# Nanobody variants against a DUF6673 family protein from Clostridium botulinum

The surface covered by this nanobody is built mostly from target helices, with a short stretch of loop at one edge. Greasy side chains form its middle, and several glutamates and a few lysines surround them. A binder here has to bury nonpolar surface while meeting charge of both signs. The structures and the binding effects alike came out of computation; no experiment stands behind them.

Target sequence: MLINNVEIEDLDLLDADVAERYQGALEKMEKAEKIETTNLSEIIRHECGKVFDFLNEVFGEGTDKKIFGNKTNYGECENAFKQLIDYANKEVKNITKKFK

Starting nanobody sequence: QVKLQESGGGLVQPGGSLRLSCASSVPFWDLKTMGWYRQAPGKQRELVAGISRYGLPKYADSVKGRFTISRDDAKNTVFLQMNSLTTEDTAVYYCNALDSSIFSETDYWGQGTQVTVSS

Backbone model:
Amino acid sequence: MLINNVEIEDLDLLDADVAERYQGALEKMEKAEKIETTNLSEIIRHECGKVFDFLNEVFGEGTDKKIFGNKTNYGECENAFKQLIDYANKEVKNITKKFK
Amino acid sequence: QVKLQESGGGLVQPGGSLRLSCASSVPFWDLKTMGWYRQAPGKQRELVAGISRYGLPKYADSVKGRFTISRDDAKNTVFLQMNSLTTEDTAVYYCNALDSSIFSETDYWGQGTQVTVSS
Repeated sequence: MLINNVEIEDLDLLDADVAERYQGALEKMEKAEKIETTNLSEIIRHECGKVFDFLNEVFGEGTDKKIFGNKTNYGECENAFKQLIDYANKEVKNITKKFK
Repeated sequence: QVKLQESGGGLVQPGGSLRLSCASSVPFWDLKTMGWYRQAPGKQRELVAGISRYGLPKYADSVKGRFTISRDDAKNTVFLQMNSLTTEDTAVYYCNALDSSIFSETDYWGQGTQVTVSS
């Protein structure tokens, strides 16, 4: 699949190990708290760090570098994460429809 | 500036079902969560069900297995399917949205819709 115009492997949610990593990473993202600071740079690094950790947990170490290089850009991280979540939700819907 | 419009409440007999809807004035991804709270007379407002922008649902223990939260991304709308209703489910149900900007979080509330479960 394409994430910010970078090709990464498809998310195979029919694989139990992949589904477990995906669900676990999502739960960590849900429980993540906002950093208590007013420093914009620290907020951006914290928020992007959550996306980096998610991608590396689901797809393996180095996936964040593959997609973002050395950049820590809030807009790019949010767009990448949205593209992935949209893809995954479509796959879950297709699985549910096909195997009901 | 998020506006929420609830619908679908009403009167139903025990064991019956209702489906609540809540439409958001903003895209789903602009919110951290949407969901439903309820308040019975003389009681505190309590969480019933929520769903994150990532698609993860959560439920109060009292409704697990009976209620299902879902969403329609194209319509910016969340739904609460309420099955096997009992008189203990009688309350005003409020749609809630949590707007989570990079600097702050703000709760938005609908006007509420009455659900009455009575013989």

Residues are counted straight along each chain, not by an antibody numbering scheme. In the starting model, the nanobody's first binding loop (CDR1) placed Trp29 on the target's Phe81, Lys82 and Ile85. CDR2 contributed Ser52, Arg53, Tyr54 and Leu56, which faced the target's Leu26, Glu27, Met29, Glu30, Glu78 and Phe81. CDR3 reached Leu40, Ile43 and Tyr74 with Ile102 and Phe103, and Lys34 with Ser101 and Glu105. Each variant below was built on the working design, meaning the best one up to that point.

## 1. p.Tyr54His, p.Ser101Asn and p.Ile102Val

This variant carried three swaps. Tyr54 in CDR2 lay against the target's Leu26, Met29, Glu30 and Phe81. In CDR3, the backbone of Ser101 hydrogen-bonded to Lys34, and Ile102 sat on Ile43 and Tyr74. The variant ranked far lower than the starting nanobody, which remained the working design. The model gave no reliable placement for the new side chains. Histidine is smaller and more polar than tyrosine, so it may have covered the greasy patch less well, but the three swaps cannot be separated.

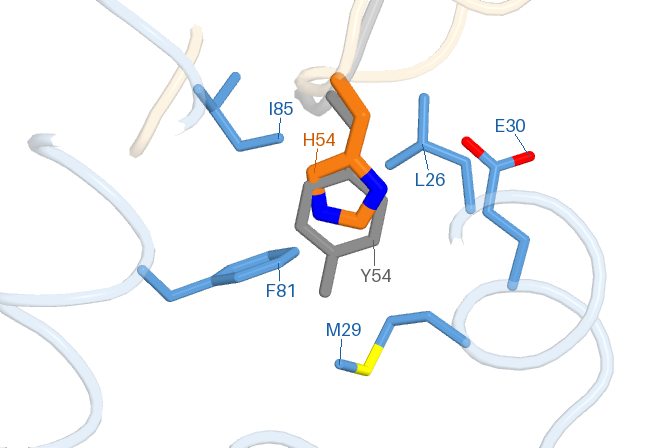
Close-up of p.Tyr54His near the target's Leu26, Met29, Glu30, Phe81 and Ile85, with the old side chain gray, the new one orange and the target's residues blue. Each close-up shows one of several predicted models, with close polar atoms joined by dashes; a bond that most other predictions lack is treated as absent in the text.

## 2. p.Trp29Tyr and p.Ile102Trp

Here an aromatic residue was exchanged in CDR1 and another introduced in CDR3. Trp29 hydrogen-bonded to the target's Glu78 and covered Phe81, Lys82 and Ile85, while Ile102 touched Ile43 and Tyr74. Predicted affinity was far lower, and the working design stayed unchanged. No trustworthy docked position emerged. One possible reason is size: tyrosine offers less surface than tryptophan, and tryptophan is much bulkier than isoleucine. Which swap did the harm is unknown.

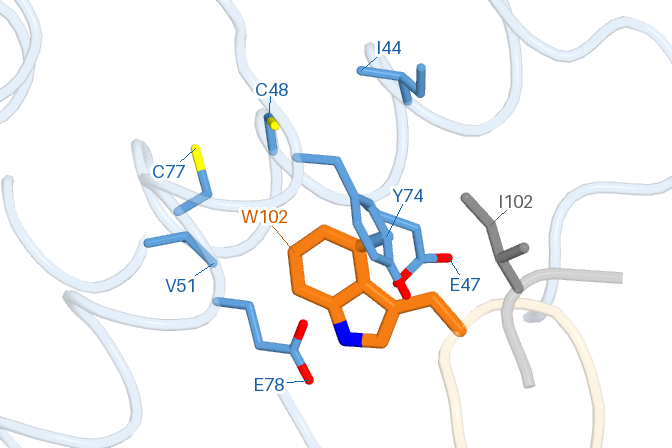
Close-up of p.Ile102Trp, with the target's Ile44, Glu47, Cys48, Val51, Tyr74, Cys77 and Glu78 drawn.

## 3. p.Tyr54Leu

This single swap replaced Tyr54, the CDR2 residue resting on the target's Leu26, Met29, Glu30 and Phe81, with a nonpolar side chain that has no ring. It was predicted to diminish binding by a large margin, so Tyr54 was kept. The model lost confidence in how the nanobody docked. Leucine is greasy enough for this patch, which suggests that the aromatic ring itself, with its broad face, was hard to do without.

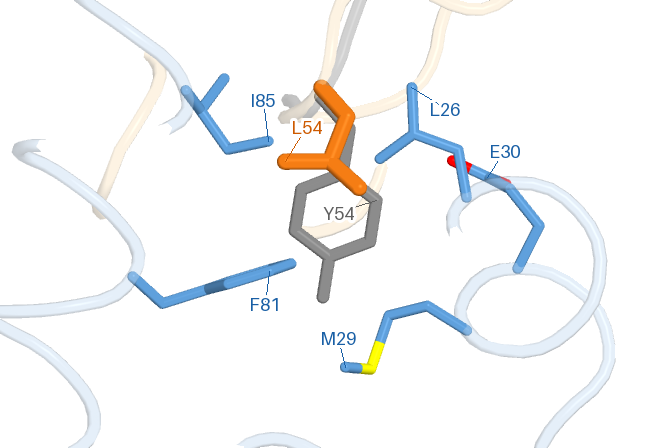
Close-up of p.Tyr54Leu, the variant laid onto the earlier design's pose, with the target's Leu26, Met29, Glu30, Phe81 and Ile85.

## 4. p.Ser52Gly, p.Ser100Asp and p.Glu105Asp

Three polar positions changed together. Ser52 in CDR2 hydrogen-bonded to the target's Glu30. In CDR3, Ser100 only grazed Lys34, whereas Glu105 lay along it. The variant was a far poorer predicted binder and was not carried forward. Its pose could not be trusted, so no new contacts can be read. Glycine has no side chain with which to replace serine's link to Glu30, a likely cost, though the two aspartates may have contributed as well.

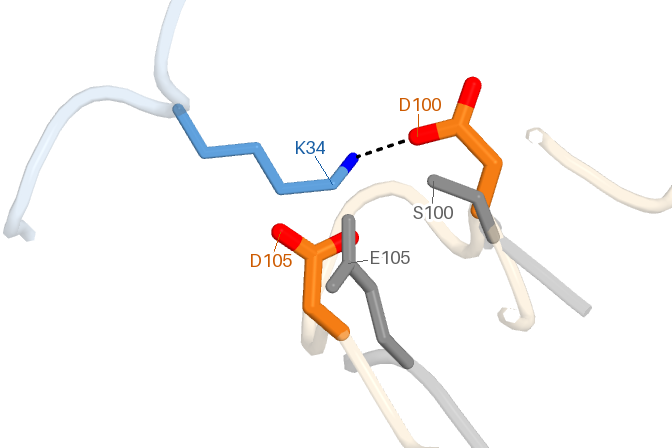
Close-up of p.Glu105Asp and p.Ser100Asp beside the target's Lys34.

## 5. p.Phe103Tyr

Phe103, in CDR3, sat against the target's Leu40 and Ile43. The swap kept the ring and added a hydroxyl. It left predicted binding about level, and the working design did not change. Tyr103 still touched Ile43 but was modelled against Thr38 instead of Leu40, and neighbouring Ser100 gained a hydrogen bond to Lys34. The two residues share an aromatic ring of similar size, which probably explains why the exchange was tolerated.

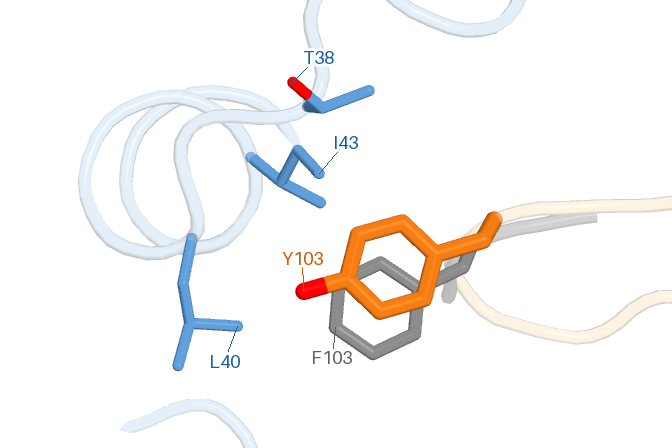
Close-up of p.Phe103Tyr, with the target's Thr38, Leu40 and Ile43.

## 6. p.Tyr54Phe and p.Ser104Gly

The first swap removed only the hydroxyl of Tyr54, which covered the target's Leu26, Met29, Glu30 and Phe81. The second trimmed Ser104, a CDR3 residue with no more than a glancing approach to Lys34. Together they were expected to hurt binding, and neither was retained. Phe54 touched the same four target residues as before, while Gly104 made no lasting contact. The contacts therefore do not account for the drop, and it cannot be assigned to either swap.

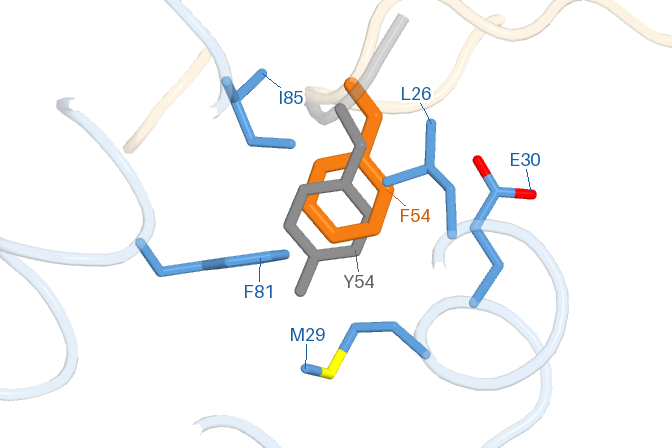
Close-up of p.Tyr54Phe, with the target's Leu26, Met29, Glu30, Phe81 and Ile85.

## 7. p.Leu56Asp

Leu56, in CDR2, rested on the target's Leu26, Glu27 and Glu30. This swap put a negative charge in place of its nonpolar side chain. The variant ranked far lower, and Leu56 stayed. The model found no dependable arrangement of the complex. Aspartate would face two glutamates of the same charge while giving up the greasy contact with Leu26, so repulsion is a reasonable inference.

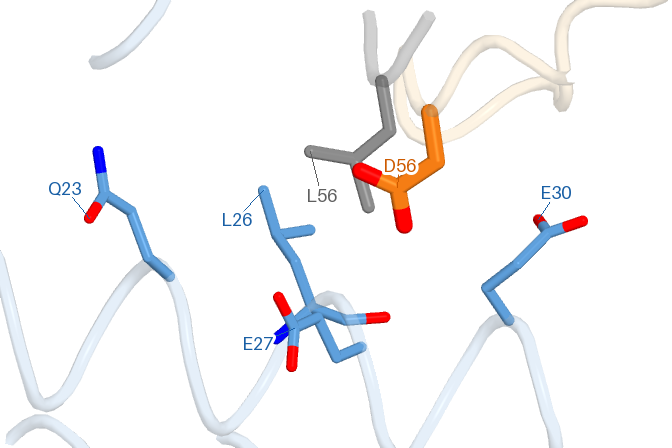
Close-up of p.Leu56Asp, with the target's Gln23, Leu26, Glu27 and Glu30.

## 8. p.Ser104Thr

Ser104 stood at the fringe of the interface, close to the target's Lys34 but scarcely in contact. Threonine kept the hydroxyl and added a methyl group. Predicted affinity was essentially unchanged, and serine was kept. Thr104 formed no stable contact with the target. A side chain that does so little at the interface probably has little to lose in a small change.

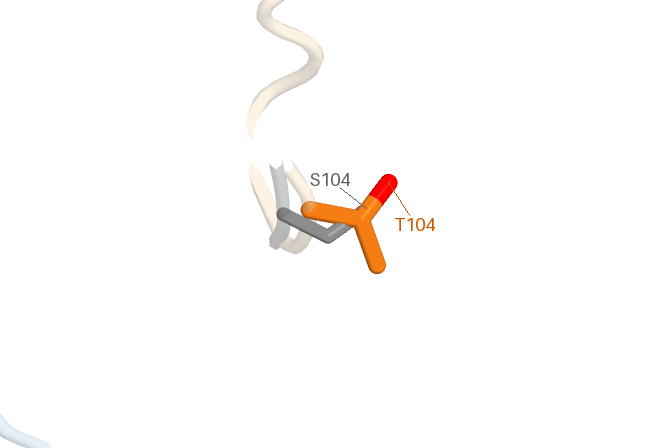
Close-up of p.Ser104Thr, where no target residue is close enough to be drawn.

## 9. p.Ser52Ile and p.Ser100Pro

Both swaps replaced a serine with a nonpolar residue. Ser52 hydrogen-bonded to the target's Glu30, and Ser100 approached Lys34 only loosely. The pair was expected to hurt binding badly, and the working design stood. No credible pose was obtained. Isoleucine cannot make a side-chain hydrogen bond to Glu30, and proline may have restricted the shape of CDR3; either could have mattered.

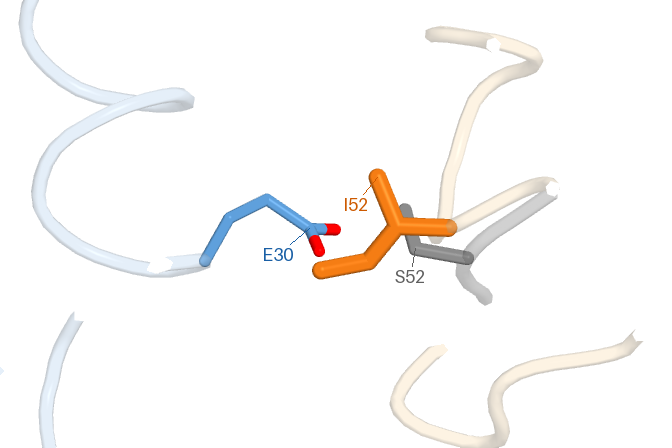
Close-up of p.Ser52Ile, the variant laid onto the earlier design's pose, with the target's Glu30.

## 10. p.Asp99Leu, p.Ser101Thr and p.Phe103Tyr

All three swaps fell in CDR3. Asp99 had no lasting contact with the target, the backbone of Ser101 hydrogen-bonded to Lys34, and Phe103 lay on Leu40 and Ile43. The variant was a better predicted binder, and all three swaps entered the working design. Thr101 kept the backbone hydrogen bond, and Tyr103 kept both of its neighbours. The side chain of Lys32 gained a hydrogen bond to the backbone of Ala32, Ser52 also came to rest on Glu30, and Ser100 hydrogen-bonded to Lys34. These additions may explain the gain. Since p.Phe103Tyr alone had changed little, the benefit probably needed at least one of the other swaps.

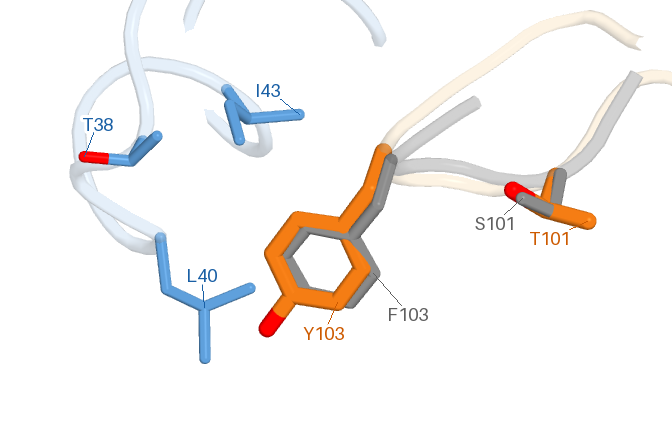
Close-up of p.Phe103Tyr and p.Ser101Thr, with the target's Thr38, Leu40 and Ile43.

## 11. p.Leu56Ile, p.Ile102Thr and p.Tyr103Ile

Three contact residues changed at once: Leu56 on the target's Leu26, Glu27 and Glu30; Ile102 on Ile43 and Tyr74; and Tyr103 on Leu40 and Ile43. Binding was predicted to diminish greatly, and none of the swaps was adopted. Ile56 lost Glu27, Thr102 lost Tyr74, and Ile103 merely skimmed Lys34. Lys32 and Ser52 also lost the contacts they had recently gained. Replacing an aromatic ring and a nonpolar chain with smaller or more polar groups probably thinned the CDR3 contact, although the share of each swap is unknown.

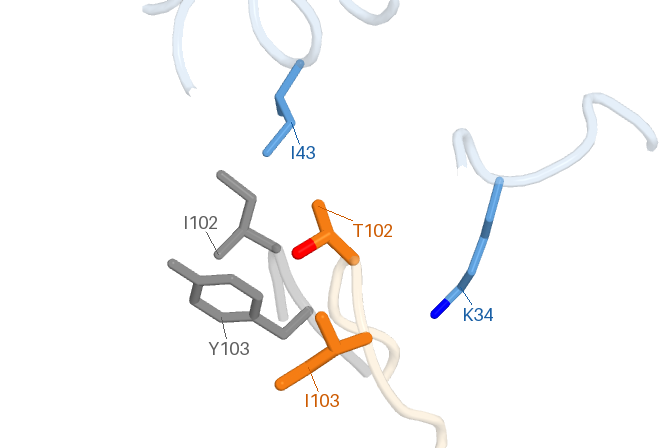
Close-up of p.Ile102Thr and p.Tyr103Ile, the old binder laid onto the new pose, with the target's Lys34 and Ile43.

## 12. p.Ser52Asp and p.Leu56Glu

This variant placed two acids in CDR2. Ser52 both hydrogen-bonded to and rested on the target's Glu30, and Leu56 covered Leu26, Glu27 and Glu30. It proved a far poorer predicted binder, so both original residues remained. The docked arrangement became uncertain. Adding negative charge next to Glu27 and Glu30 likely caused repulsion, which would also fit the earlier aspartate at position 56.

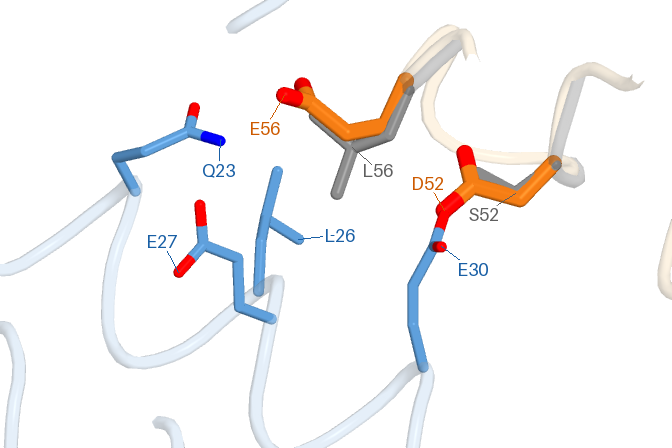
Close-up of p.Leu56Glu and p.Ser52Asp, the variant laid onto the earlier design's pose, with the target's Gln23, Leu26, Glu27 and Glu30.

## 13. p.Arg53Tyr

Arg53, in CDR2, formed a salt bridge with the target's Glu78. The swap exchanged its positive charge for a neutral aromatic ring. Predicted affinity was much lower, and arginine was kept. The model offered no firm pose. Tyrosine cannot form that salt bridge, so the loss of charge pairing is the simplest explanation.

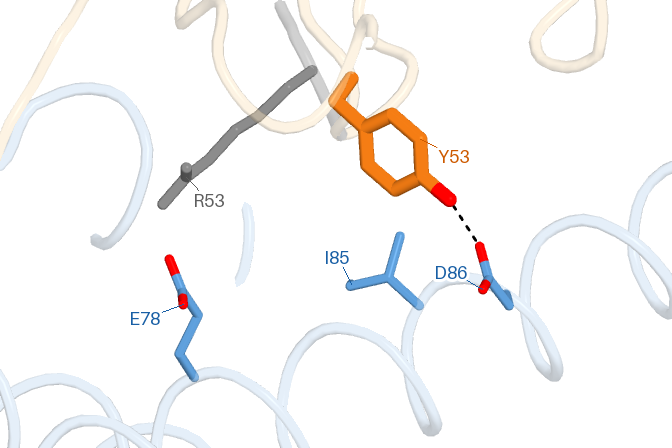
Close-up of p.Arg53Tyr, with the target's Glu78, Ile85 and Asp86.

## 14. p.Thr33Arg and p.Pro57Ile

Neither Thr33 in CDR1 nor Pro57 in CDR2 had a lasting contact with the target. The variant nevertheless ranked higher, and both swaps joined the working design. Arg33 and Ile57 made no steady contact either. Lys32 now rested on Glu30, but Trp29 lost its hydrogen bond to Glu78, Arg53 lost its salt bridge with the same residue, and Ser52 moved off Glu30. The contacts do not explain the improvement, and the two swaps cannot be told apart.

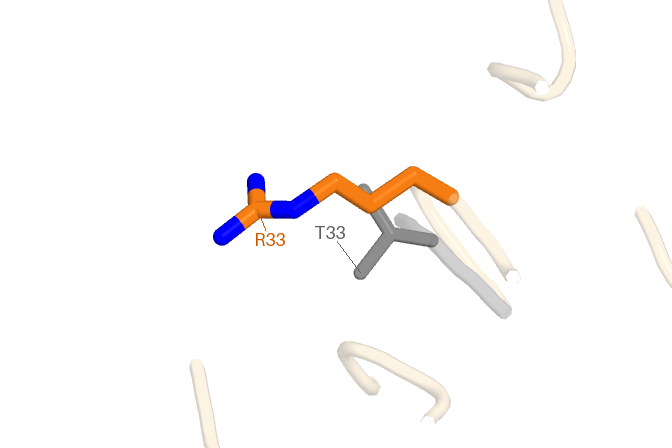
Close-up of p.Thr33Arg, where no target residue is close enough to be drawn.

## 15. p.Trp29Arg

In the working design, Trp29 still covered the target's Phe81, Lys82 and Ile85. The swap put a charged, flexible chain in its place. It was expected to hurt binding severely, and tryptophan stayed. No convincing pose remained. Arginine lacks the broad aromatic surface that suits Phe81 and Ile85, and its positive charge would probably be unwelcome beside Lys82.

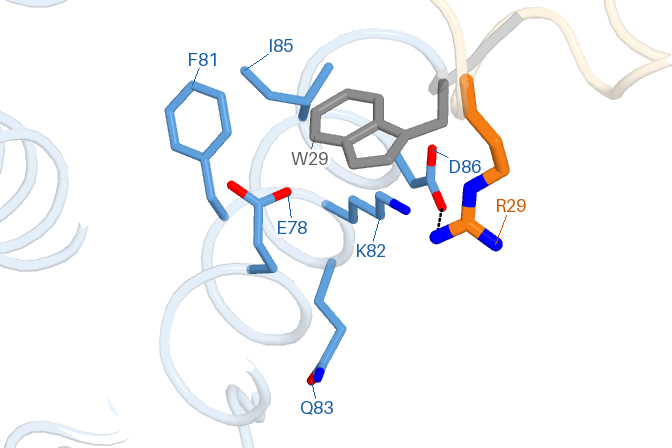
Close-up of p.Trp29Arg, with the target's Glu78, Phe81, Lys82, Gln83, Ile85 and Asp86.

## 16. p.Ser100Thr

Ser100, in CDR3, hydrogen-bonded to the target's Lys34. Threonine retained the hydroxyl and added a methyl group. The variant ranked higher, and the swap was taken into the working design. Thr100 kept the hydrogen bond to Lys34. The extra methyl may have steadied the loop or filled a little more space, but the listed contacts show no clear cause.

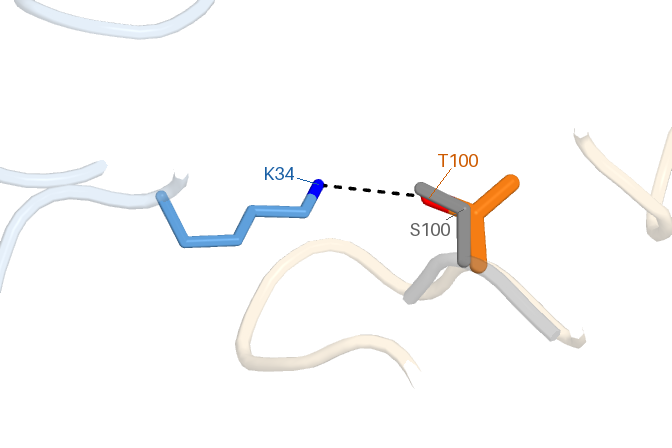
Close-up of p.Ser100Thr beside the target's Lys34.

## The resulting design

The best design overall combined p.Thr33Arg, p.Pro57Ile, p.Asp99Leu, p.Ser100Thr, p.Ser101Thr and p.Phe103Tyr. It ranked far above the starting nanobody, and its modelled interface was confident.

Best design sequence: QVKLQESGGGLVQPGGSLRLSCASSVPFWDLKRMGWYRQAPGKQRELVAGISRYGLIKYADSVKGRFTISRDDAKNTVFLQMNSLTTEDTAVYYCNALLTTIYSETDYWGQGTQVTVSS

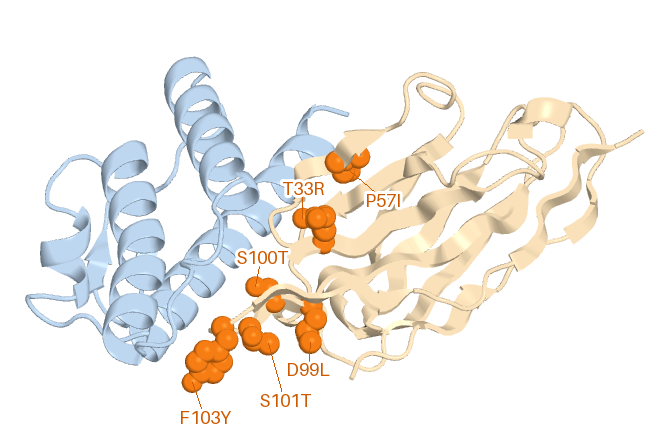
The whole final complex, with the target pale blue, the binder pale orange and the side chains that differ from the start shown as orange spheres.

## What this target wants from a binder

The predictions favored broad aromatic side chains over the target's greasy helical patch. Tryptophan at position 29 suited Phe81, Lys82 and Ile85; arginine alone was strongly disfavored there, and tyrosine fared badly in a pair. Tyrosine at 54 suited Leu26, Met29, Glu30 and Phe81. Leucine alone failed clearly, while histidine and phenylalanine appeared only in weaker combinations.

Position 56 favored leucine beside Leu26, Glu27 and Glu30. Aspartate was costly on its own, and glutamate was part of another poor variant, so acids are best avoided there. At 102, isoleucine against Ile43 and Tyr74 was never bettered, though its replacements were tested only in company. Position 103 accepted phenylalanine or tyrosine, which suggests a ring is useful near Ile43.

Around Lys34, the predictions favored threonine at 100, a backbone hydrogen bond from 101, and glutamate at 105, where aspartate was tried only within a poor combination. Near Glu30, lysine at 32 looked useful, and serine at 52 was safer than the glycine, isoleucine or aspartate tried in combinations. Arginine at 53 was favored over tyrosine, yet the best model no longer showed its salt bridge, so its exact role remains open. So does the benefit of the swaps at 33, 57 and 99, which made no steady contact with the target.